# Minibinder substitutions against a Pontibacter lipocalin-like protein

Target, a lipocalin-like protein from Pontibacter (possibly one domain of it): MDLLIEDGYYLSDGHKHIDWHAGLKFESTNYIAFWFKKNNVVNYAAKDGITVFDKNEFVSEGEYKLNDETTTIYIDRGGKFEVKRTFIVIQKGQIMDENDEIYIYKLWN

Starting binder, a helical minibinder of 75 residues: MPISELPPEDQRKARRAENFVQDRYHVISQRGEKEGLTEAEVFDRLAREVRLEFILTGDRVGYEYAKYLIREAQQ

Predicted complex (target, then binder):
């Protein structure tokens, strides 16, 4: 069961939400990405409206543990939010979180 | 309050709320750095997005859990 590491990042399908800007409501799409690295390091990035991430956007860092088919990640954001997420590997290049959101692997440019 | 202590039917909603808050805080705080927002202004925007996301869908469990997370982070 192959969690891909180093060569790219896992990109979420996107989450539509309502943003409020200048007195108007806008629908926007939030994209989430996880860059798994050697030595159980994982980096996280999120932004609206754009599906391509550069390495410098992955400013949040955490650790992951990989067992048989499950990856648990832990991200410490300087004490603001401590969040643990669990993924299962569906197939090569595809993982799913606890809320059934699918992430597809994208290679670095 | 740990999600594992919630009723089973509420745990999925609480996890969704936790992920939403984490993800939106990340985006809002990055924008806030560019716009010169204070921490208080970042959290005000986050609270507004939580209301829009959870009240519009009728997710009371998610709403209350997201509010709890925001309050905890401000302490």
């Amino acid at each position: 069961m192959d969690l891909l590491i180093e060569d790219g990042y896992y990109l979420s399908d996107g989450h539509k939400h309502i943003d409020w800007h200048a007195g108007l409501k806008f629908e926007s799409t939030n994209y989430i990405a996880f860059w798994f690295k050697k030595n159980n390091v994982v980096n996280y990035a999120a932004k609206d409206g754009i599906t391509v991430f550069d390495k410098n956007e992955f400013v949040s860092e955490g650790e992951y543990k990989l067992n048989d088919e499950t990856t648990t990640i832990y991200i410490d954001r300087g004490g603001k939010f401590e969040v643990k997420r669990t993924f299962i590997v569906i197939q090569k290049g595809q993982i799913m979180d606890e809320n059934d959101e699918i992430y597809i692997y994208k290679l670095w440019n | 309050m740990p999600i594992s202590e919630l009723p089973p039917e509420d745990q999925r909603k609480a996890r969704r709320a936790e992920n939403f808050v984490q993800d939106r805080y990340h985006v809002i705080s990055q924008r806030g750095e560019k716009e010169g927002l204070t921490e208080a202004e970042v959290f005000d925007r986050l609270a507004r997005e939580v209301r829009l996301e959870f009240i519009l869908t009728g997710d009371r469990v998610g709403y209350e859990y997201a509010k709890y997370l925001i309050r905890e982070a401000q302490q």

The site spanned target strands bearing His17, Ile18, Asp19, Trp20, Tyr44, Asp48, Val83 and Arg85, and loops bearing Asp76, Lys80, Phe81, Glu98 and Asn99. The binder's first helix made most of the starting contacts. Every structure and binding outcome here was computed, not measured. Each mutant was made from, and compared with, the best design so far, called the incumbent.

## Tyr25Trp

Following Tyr25Trp, the target was predicted to be bound better than by the starting design. Both side chains, on the binder's first helix, lay against the target's Lys80 and Phe81. The larger indole probably covered more of the phenyl ring and the lysine's aliphatic stem. This mutant became the incumbent.

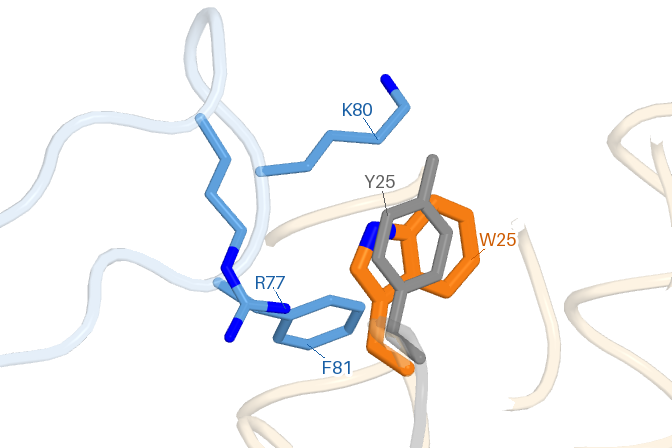
Tyr25Trp beside target Arg77, Lys80 and Phe81, with the old side chain gray, the new one orange and target residues blue. Throughout, dashed lines are the polar contacts of just the one model drawn; the discussion ignores those that don't recur across predictions.

## Trp25Tyr and Glu53Arg

The Trp25Tyr, Glu53Arg variant was no different from the incumbent in predicted binding. Tyr25 still met target Lys80 and Phe81, while Arg53, on the second helix, gave up the glutamate's hydrogen bond to target His15 and found no lasting partner. Since tyrosine alone had ranked below tryptophan, the change at 53 may have offset the reversion. Neither substitution was kept.

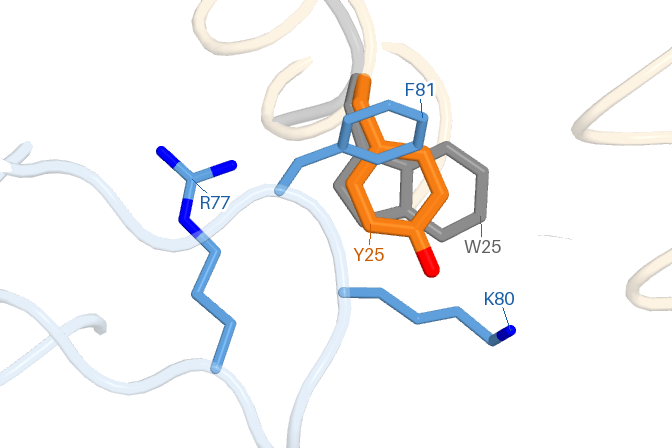
Trp25Tyr with target Arg77, Lys80 and Phe81.

## Gln22His and Glu53Gln

With Gln22His and Glu53Gln, the modelled binder was likely tighter than the incumbent. On the first helix, His22 retained the glutamine's contacts with target Phe81, Val83 and Arg85, lost those with Arg77 and Glu82, and added packing against Tyr44 and a hydrogen bond to Asp76. An imidazole can donate and accept hydrogen bonds while presenting a flat face, which plausibly suited this mixed pocket. Gln53 lost the bond to target His15 and only grazed Lys16, His17 and Ile18. Both substitutions were carried forward, though their contributions could not be separated.

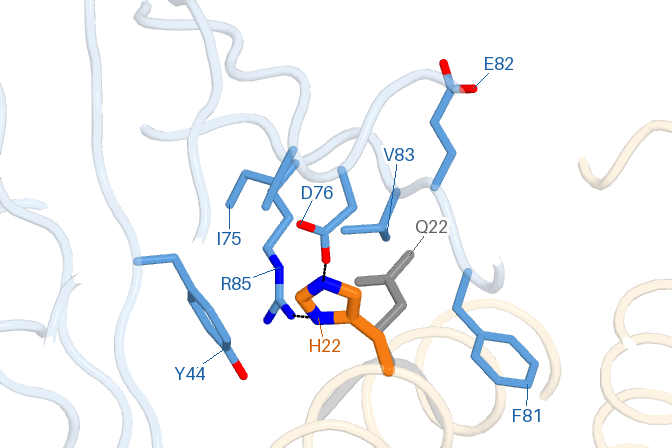
Gln22His among target Tyr44, Ile75, Asp76, Phe81, Glu82, Val83 and Arg85.

## Arg16Tyr and Ala73Ile

With Arg16Tyr and Ala73Ile, the binder was expected to bind far less avidly. It adopted a different pose, in which position 16 left target Asn99 for Phe81 and the backbone of Glu82. On the third helix, Ala73 had sat against target Lys80 and Phe81, but Ile73 held no stable contact. A branched side chain may not have fitted there, although the tyrosine could also have driven the move. The pair was discarded.

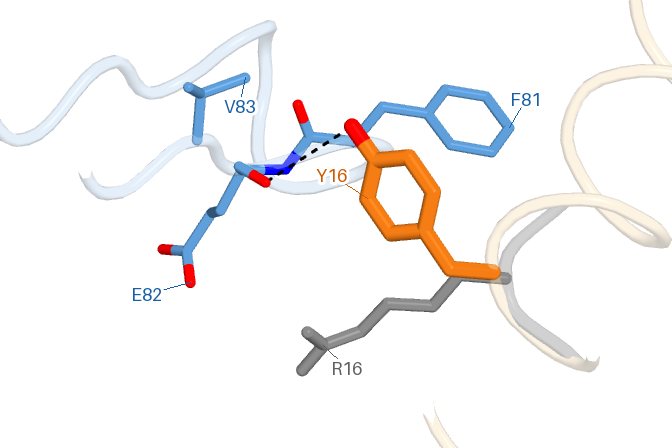
Arg16Tyr near target Phe81, Glu82 and Val83, with the old binder laid onto the new pose.

## Leu52Asp

Calculations indicated that Leu52Asp was roughly neutral toward complex formation. On the second helix, leucine had rested against target Ile18 and Trp20, whereas aspartate hydrogen-bonded to Trp20. The polar contact may have compensated for the lost packing, or the position may have mattered little. Leu52 stayed.

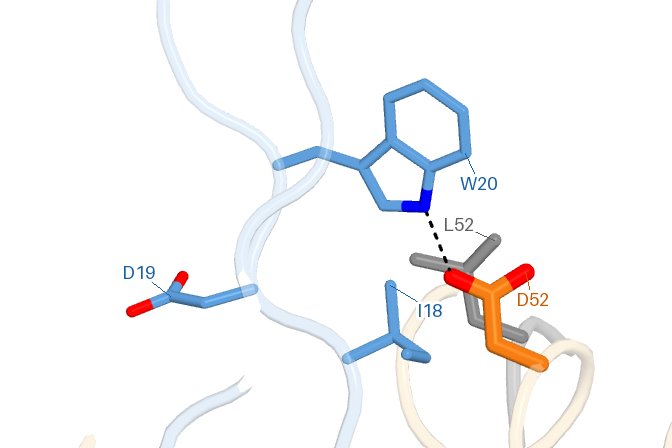
Leu52Asp with target Ile18, Asp19 and Trp20.

## Phe20Tyr and Val21Met

The predicted interface for Phe20Tyr with Val21Met was likely worse than the incumbent's. On the first helix, Phe20 had only brushed target His17, and Tyr20 had no consistent partner. Met21 packed against target Phe81 as valine had, while binder Phe43 lost touch with Lys80. The longer methionine may have disturbed the packing around that loop, but it was not tested alone. Neither was retained.

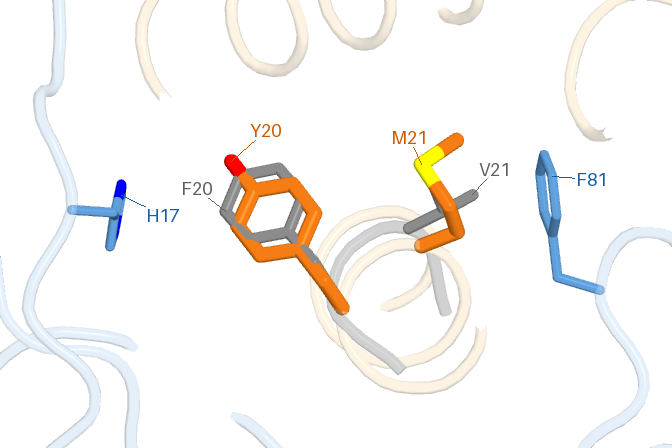
Val21Met and Phe20Tyr with target His17 and Phe81.

## Leu69His

Following Leu69His, the target was predicted to be bound far worse. Leu69, on the third helix, had made only glancing contact with target Phe81, yet the mutant could not be placed with confidence. So slight a contact did not explain the result; a polar ring may instead have upset the binder's own helix packing. Leucine remained.

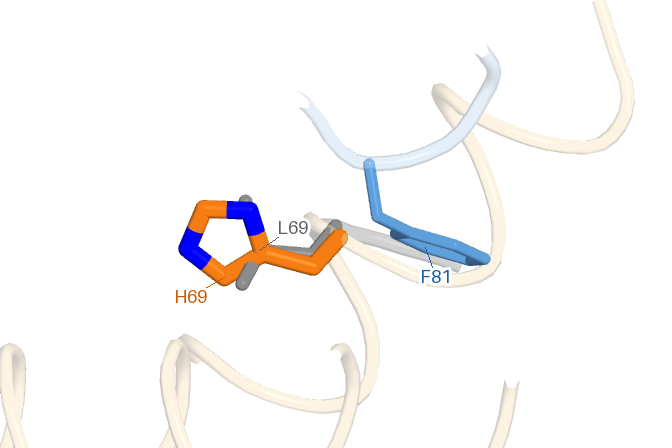
Leu69His near target Phe81, with the variant laid onto the earlier design's pose.

## Phe43Leu

The Phe43Leu variant was about equal to the incumbent in computed binding. On the second helix, leucine kept the contact with target Phe81 but not with Lys80, which binder Glu39 now packed against. A hydrophobic side chain apparently sufficed here without being aromatic. The incumbent kept Phe43.

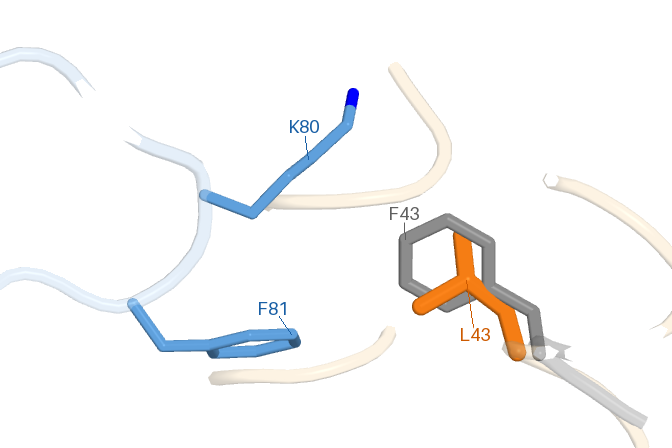
Phe43Leu beside target Lys80 and Phe81.

## Glu18Val

With Glu18Val, the modelled binder was likely on par with the incumbent. The glutamate, on the first helix, had packed against target Val83, which the shorter valine scarcely reached. Neither the acidic group nor that packing seemed to contribute much. Valine was not adopted.

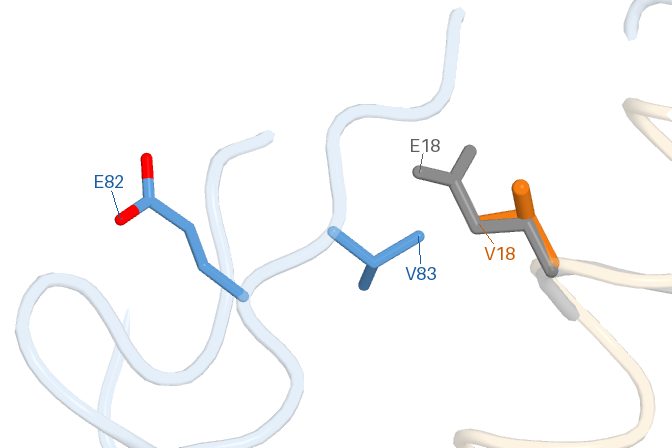
Glu18Val near target Glu82 and Val83.

## Asn19Ser and Val27Arg

With Asn19Ser and Val27Arg, both on the first helix, the binder was expected to hold the target much less avidly. The pose shifted, and position 19 moved from target Arg85 to Ile32. Val27 had fitted against target Ala46 and Lys47, whereas Arg27 reached to Val59 and the backbone of Glu57. Binder His22 lost its hydrogen bond to Arg85, and Asp23 lost its contacts with Ile32 and Tyr44. A long, charged side chain in valine's place may have displaced the helix, though serine could have contributed. Both were dropped.

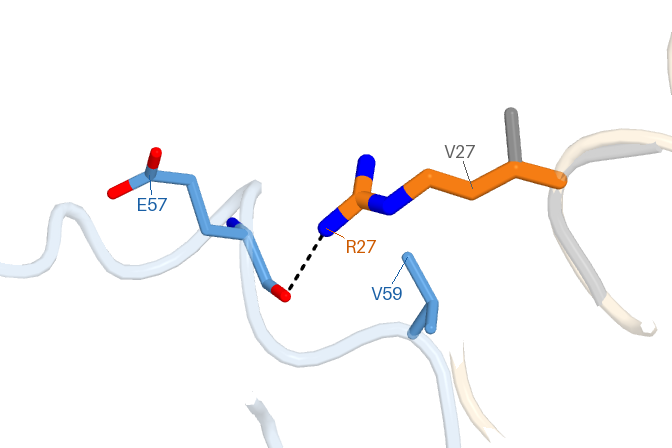
Val27Arg with target Glu57 and Val59, the old binder laid onto the new pose.

## Arg24Met and Ile70Tyr

Calculations indicated that Arg24Met with Ile70Tyr disfavored complex formation. Arg24, on the first helix, had formed a salt bridge with target Asp48 and a hydrogen bond with His17. Methionine packed against His17 and Asn30 but replaced neither bond. On the third helix, Tyr70 met target Phe81 more fully than isoleucine had. The lost polar bonds were a plausible cause, though the tyrosine may have shared the cost. The incumbent stood.

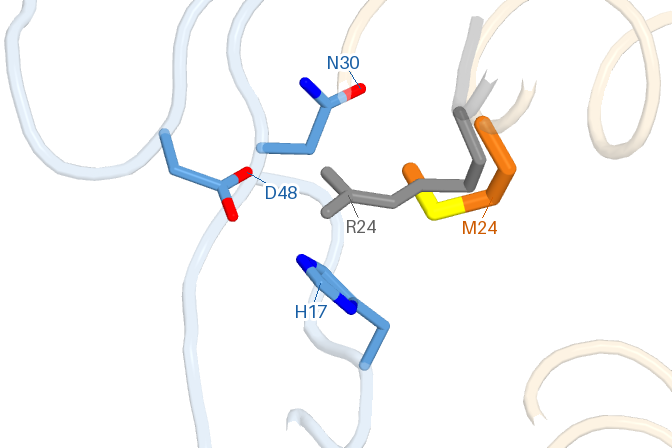
Arg24Met among target His17, Asn30 and Asp48.

## Ser29Leu and Leu52Asp

The predicted interface for Ser29Leu with Leu52Asp was likely as good as the incumbent's. Position 29, on the first helix, made no sustained contact with the target as either residue. Asp52 again hydrogen-bonded to target Trp20, this time also touching Ile18. As Leu52Asp alone had been neutral, Ser29Leu appeared to add little. Neither was carried forward.

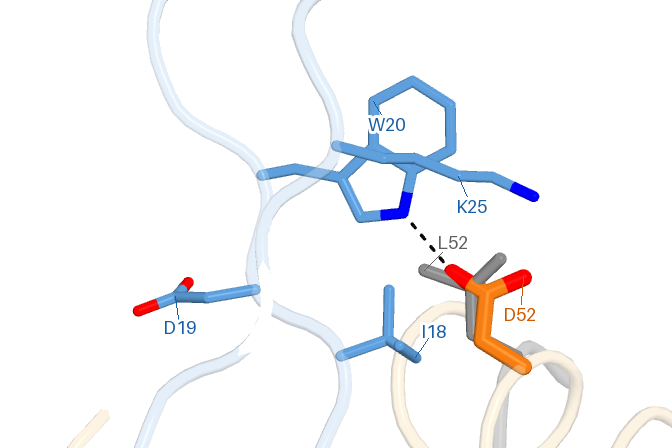
Leu52Asp with target Ile18, Asp19, Trp20 and Lys25.

## Trp25Phe and Ala73Tyr

Following Trp25Phe and Ala73Tyr, predicted binding was far worse than the incumbent's. Both original residues had lain against target Lys80 and Phe81, and the mutant yielded no reliable arrangement. Position 25 had already accepted the smaller ring of tyrosine, so crowding at 73 seemed the likelier cause, although neither substitution was isolated. The pair was set aside.

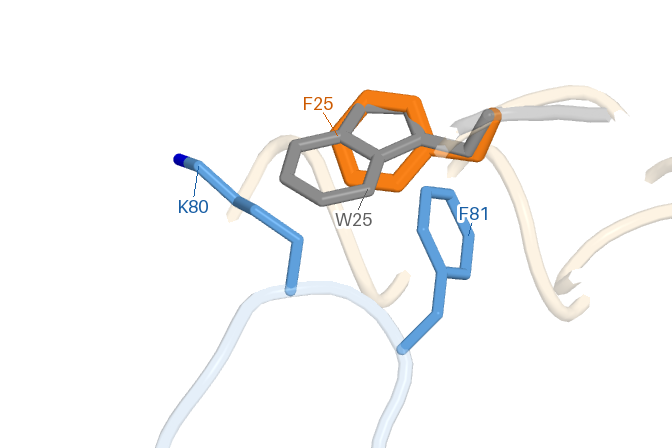
Trp25Phe beside target Lys80 and Phe81, with the variant laid onto the earlier design's pose.

## Arg16Leu and Glu18Arg

The Arg16Leu, Glu18Arg variant was a stronger predicted binder than the incumbent. Leu16 packed against target Asn99 as arginine had. Arg18 kept the contact with target Val83 and added a hydrogen bond to the Lys84 backbone and a salt bridge to Glu98. Binder Arg15 gave up its own bridge to Glu98 and hydrogen-bonded to Asn99. Merely removing the acid at 18 had been neutral, so arginine's reach and charge may have helped, but Leu16 could share the credit. This mutant became the incumbent.

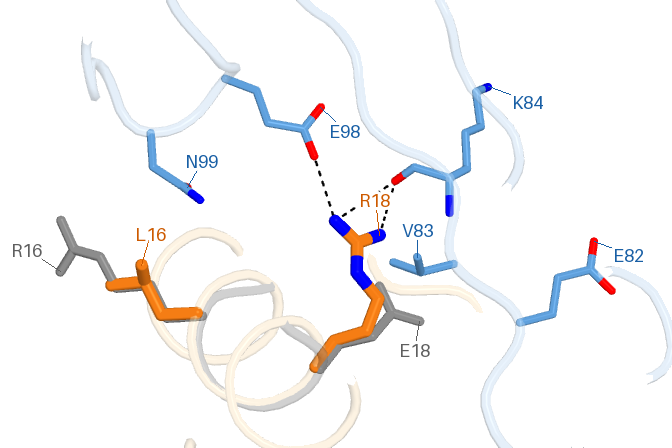
Glu18Arg and Arg16Leu with target Glu82, Val83, Lys84, Glu98 and Asn99.

## Leu52Gln

With Leu52Gln, the modelled binder was likely level with the incumbent. Glutamine stayed against target Trp20 but lost Ile18, and elsewhere binder Arg15 regained its salt bridge to Glu98. Together with the aspartate mutants, this suggested that position 52 did not need to be hydrophobic. Leucine was retained.

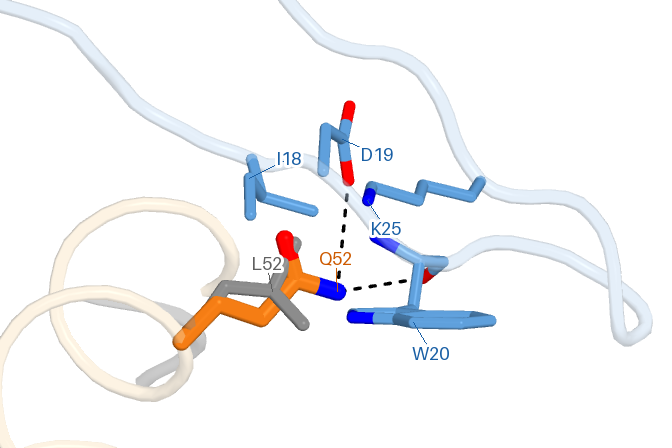
Leu52Gln with target Ile18, Asp19, Trp20 and Lys25.

## Ile70Lys and Ala73Thr

With Ile70Lys and Ala73Thr, the binder was expected to bind far less avidly. In the incumbent, both third-helix residues touched target Phe81, and Ala73 also met Lys80. No dependable binding mode emerged for the mutant. Lysine would bring a charge to a nonpolar patch near target Lys80, and threonine would add a branch where a methyl had fitted; either could have been responsible. Both were rejected.

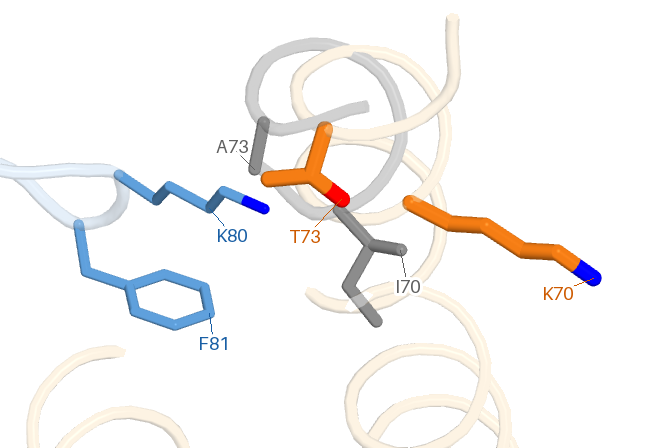
Ala73Thr and Ile70Lys beside target Lys80 and Phe81.

## Arg15Phe and Arg31Lys

Calculations indicated that Arg15Phe with Arg31Lys strongly disfavored complex formation. On the first helix, Phe15 still lay against target Glu98 but lost the hydrogen bond to Asn99. Arg31 had bridged target Asp19 and Asp48, whereas lysine reached only Asp48. Both sites may have favored the broad, multi-donor guanidinium group, though the loss could not be apportioned. The incumbent was unchanged.

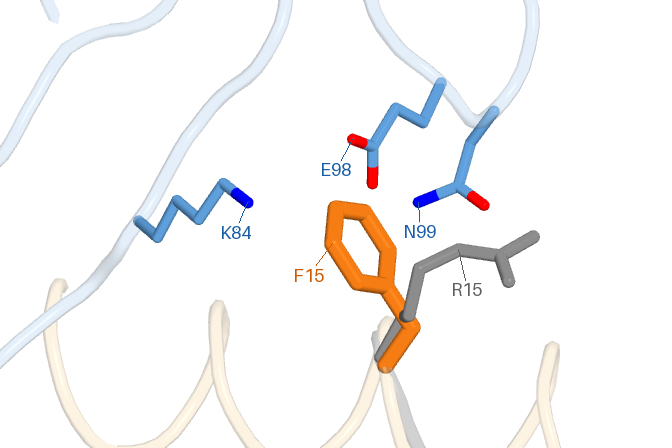
Arg15Phe near target Lys84, Glu98 and Asn99.

## The final design

The best design overall carried Arg16Leu, Glu18Arg, Gln22His, Tyr25Trp and Glu53Gln. Its interface was modelled with confidence, and its predicted binding was far better than the starting design's.

Final sequence: MPISELPPEDQRKARLARNFVHDRWHVISQRGEKEGLTEAEVFDRLAREVRLQFILTGDRVGYEYAKYLIREAQQ

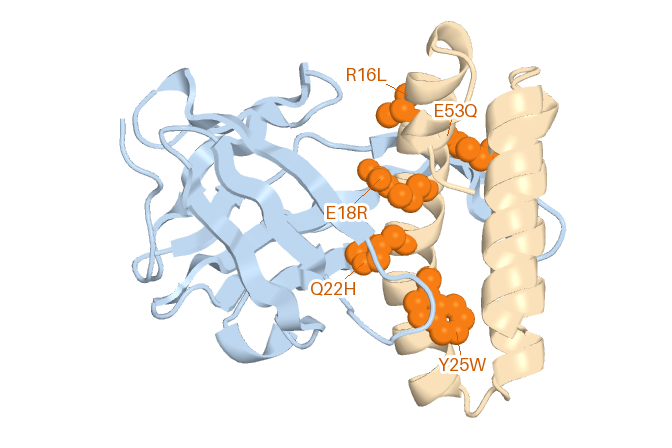
The whole final complex, with the target pale blue, the binder pale orange and side chains that differ from the start as orange spheres.

## What the target wanted from a binder

The predictions favored a close, largely nonpolar enclosure of target Phe81 and neighboring Lys80, built from binder Val21, Trp25, Phe43, Leu46, Ile70 and Ala73. Tryptophan outranked tyrosine at 25, the only gain traced to a single substitution, and leucine could serve at 43.

In the middle of the site, the favored design set binder His22 and Asp23 against target Tyr44 and Arg85, with the histidine also bonding to Asp76, and a compact Val27 against Ala46 and Lys47. It met the target's acidic patches with arginines: binder Arg24 and Arg31 at Asp48 and Asp19, and Arg15 and Arg18 around Glu98 and Asn99. Binder positions 29 and 52 appeared tolerant.

The predictions argued against histidine at binder position 69. They also disfavored mutants that enlarged Ala73, replaced Ile70, put arginine at 27, combined Tyr20 with Met21, or removed Arg15, Arg24 or Arg31, although each of those changes was seen only in a pair.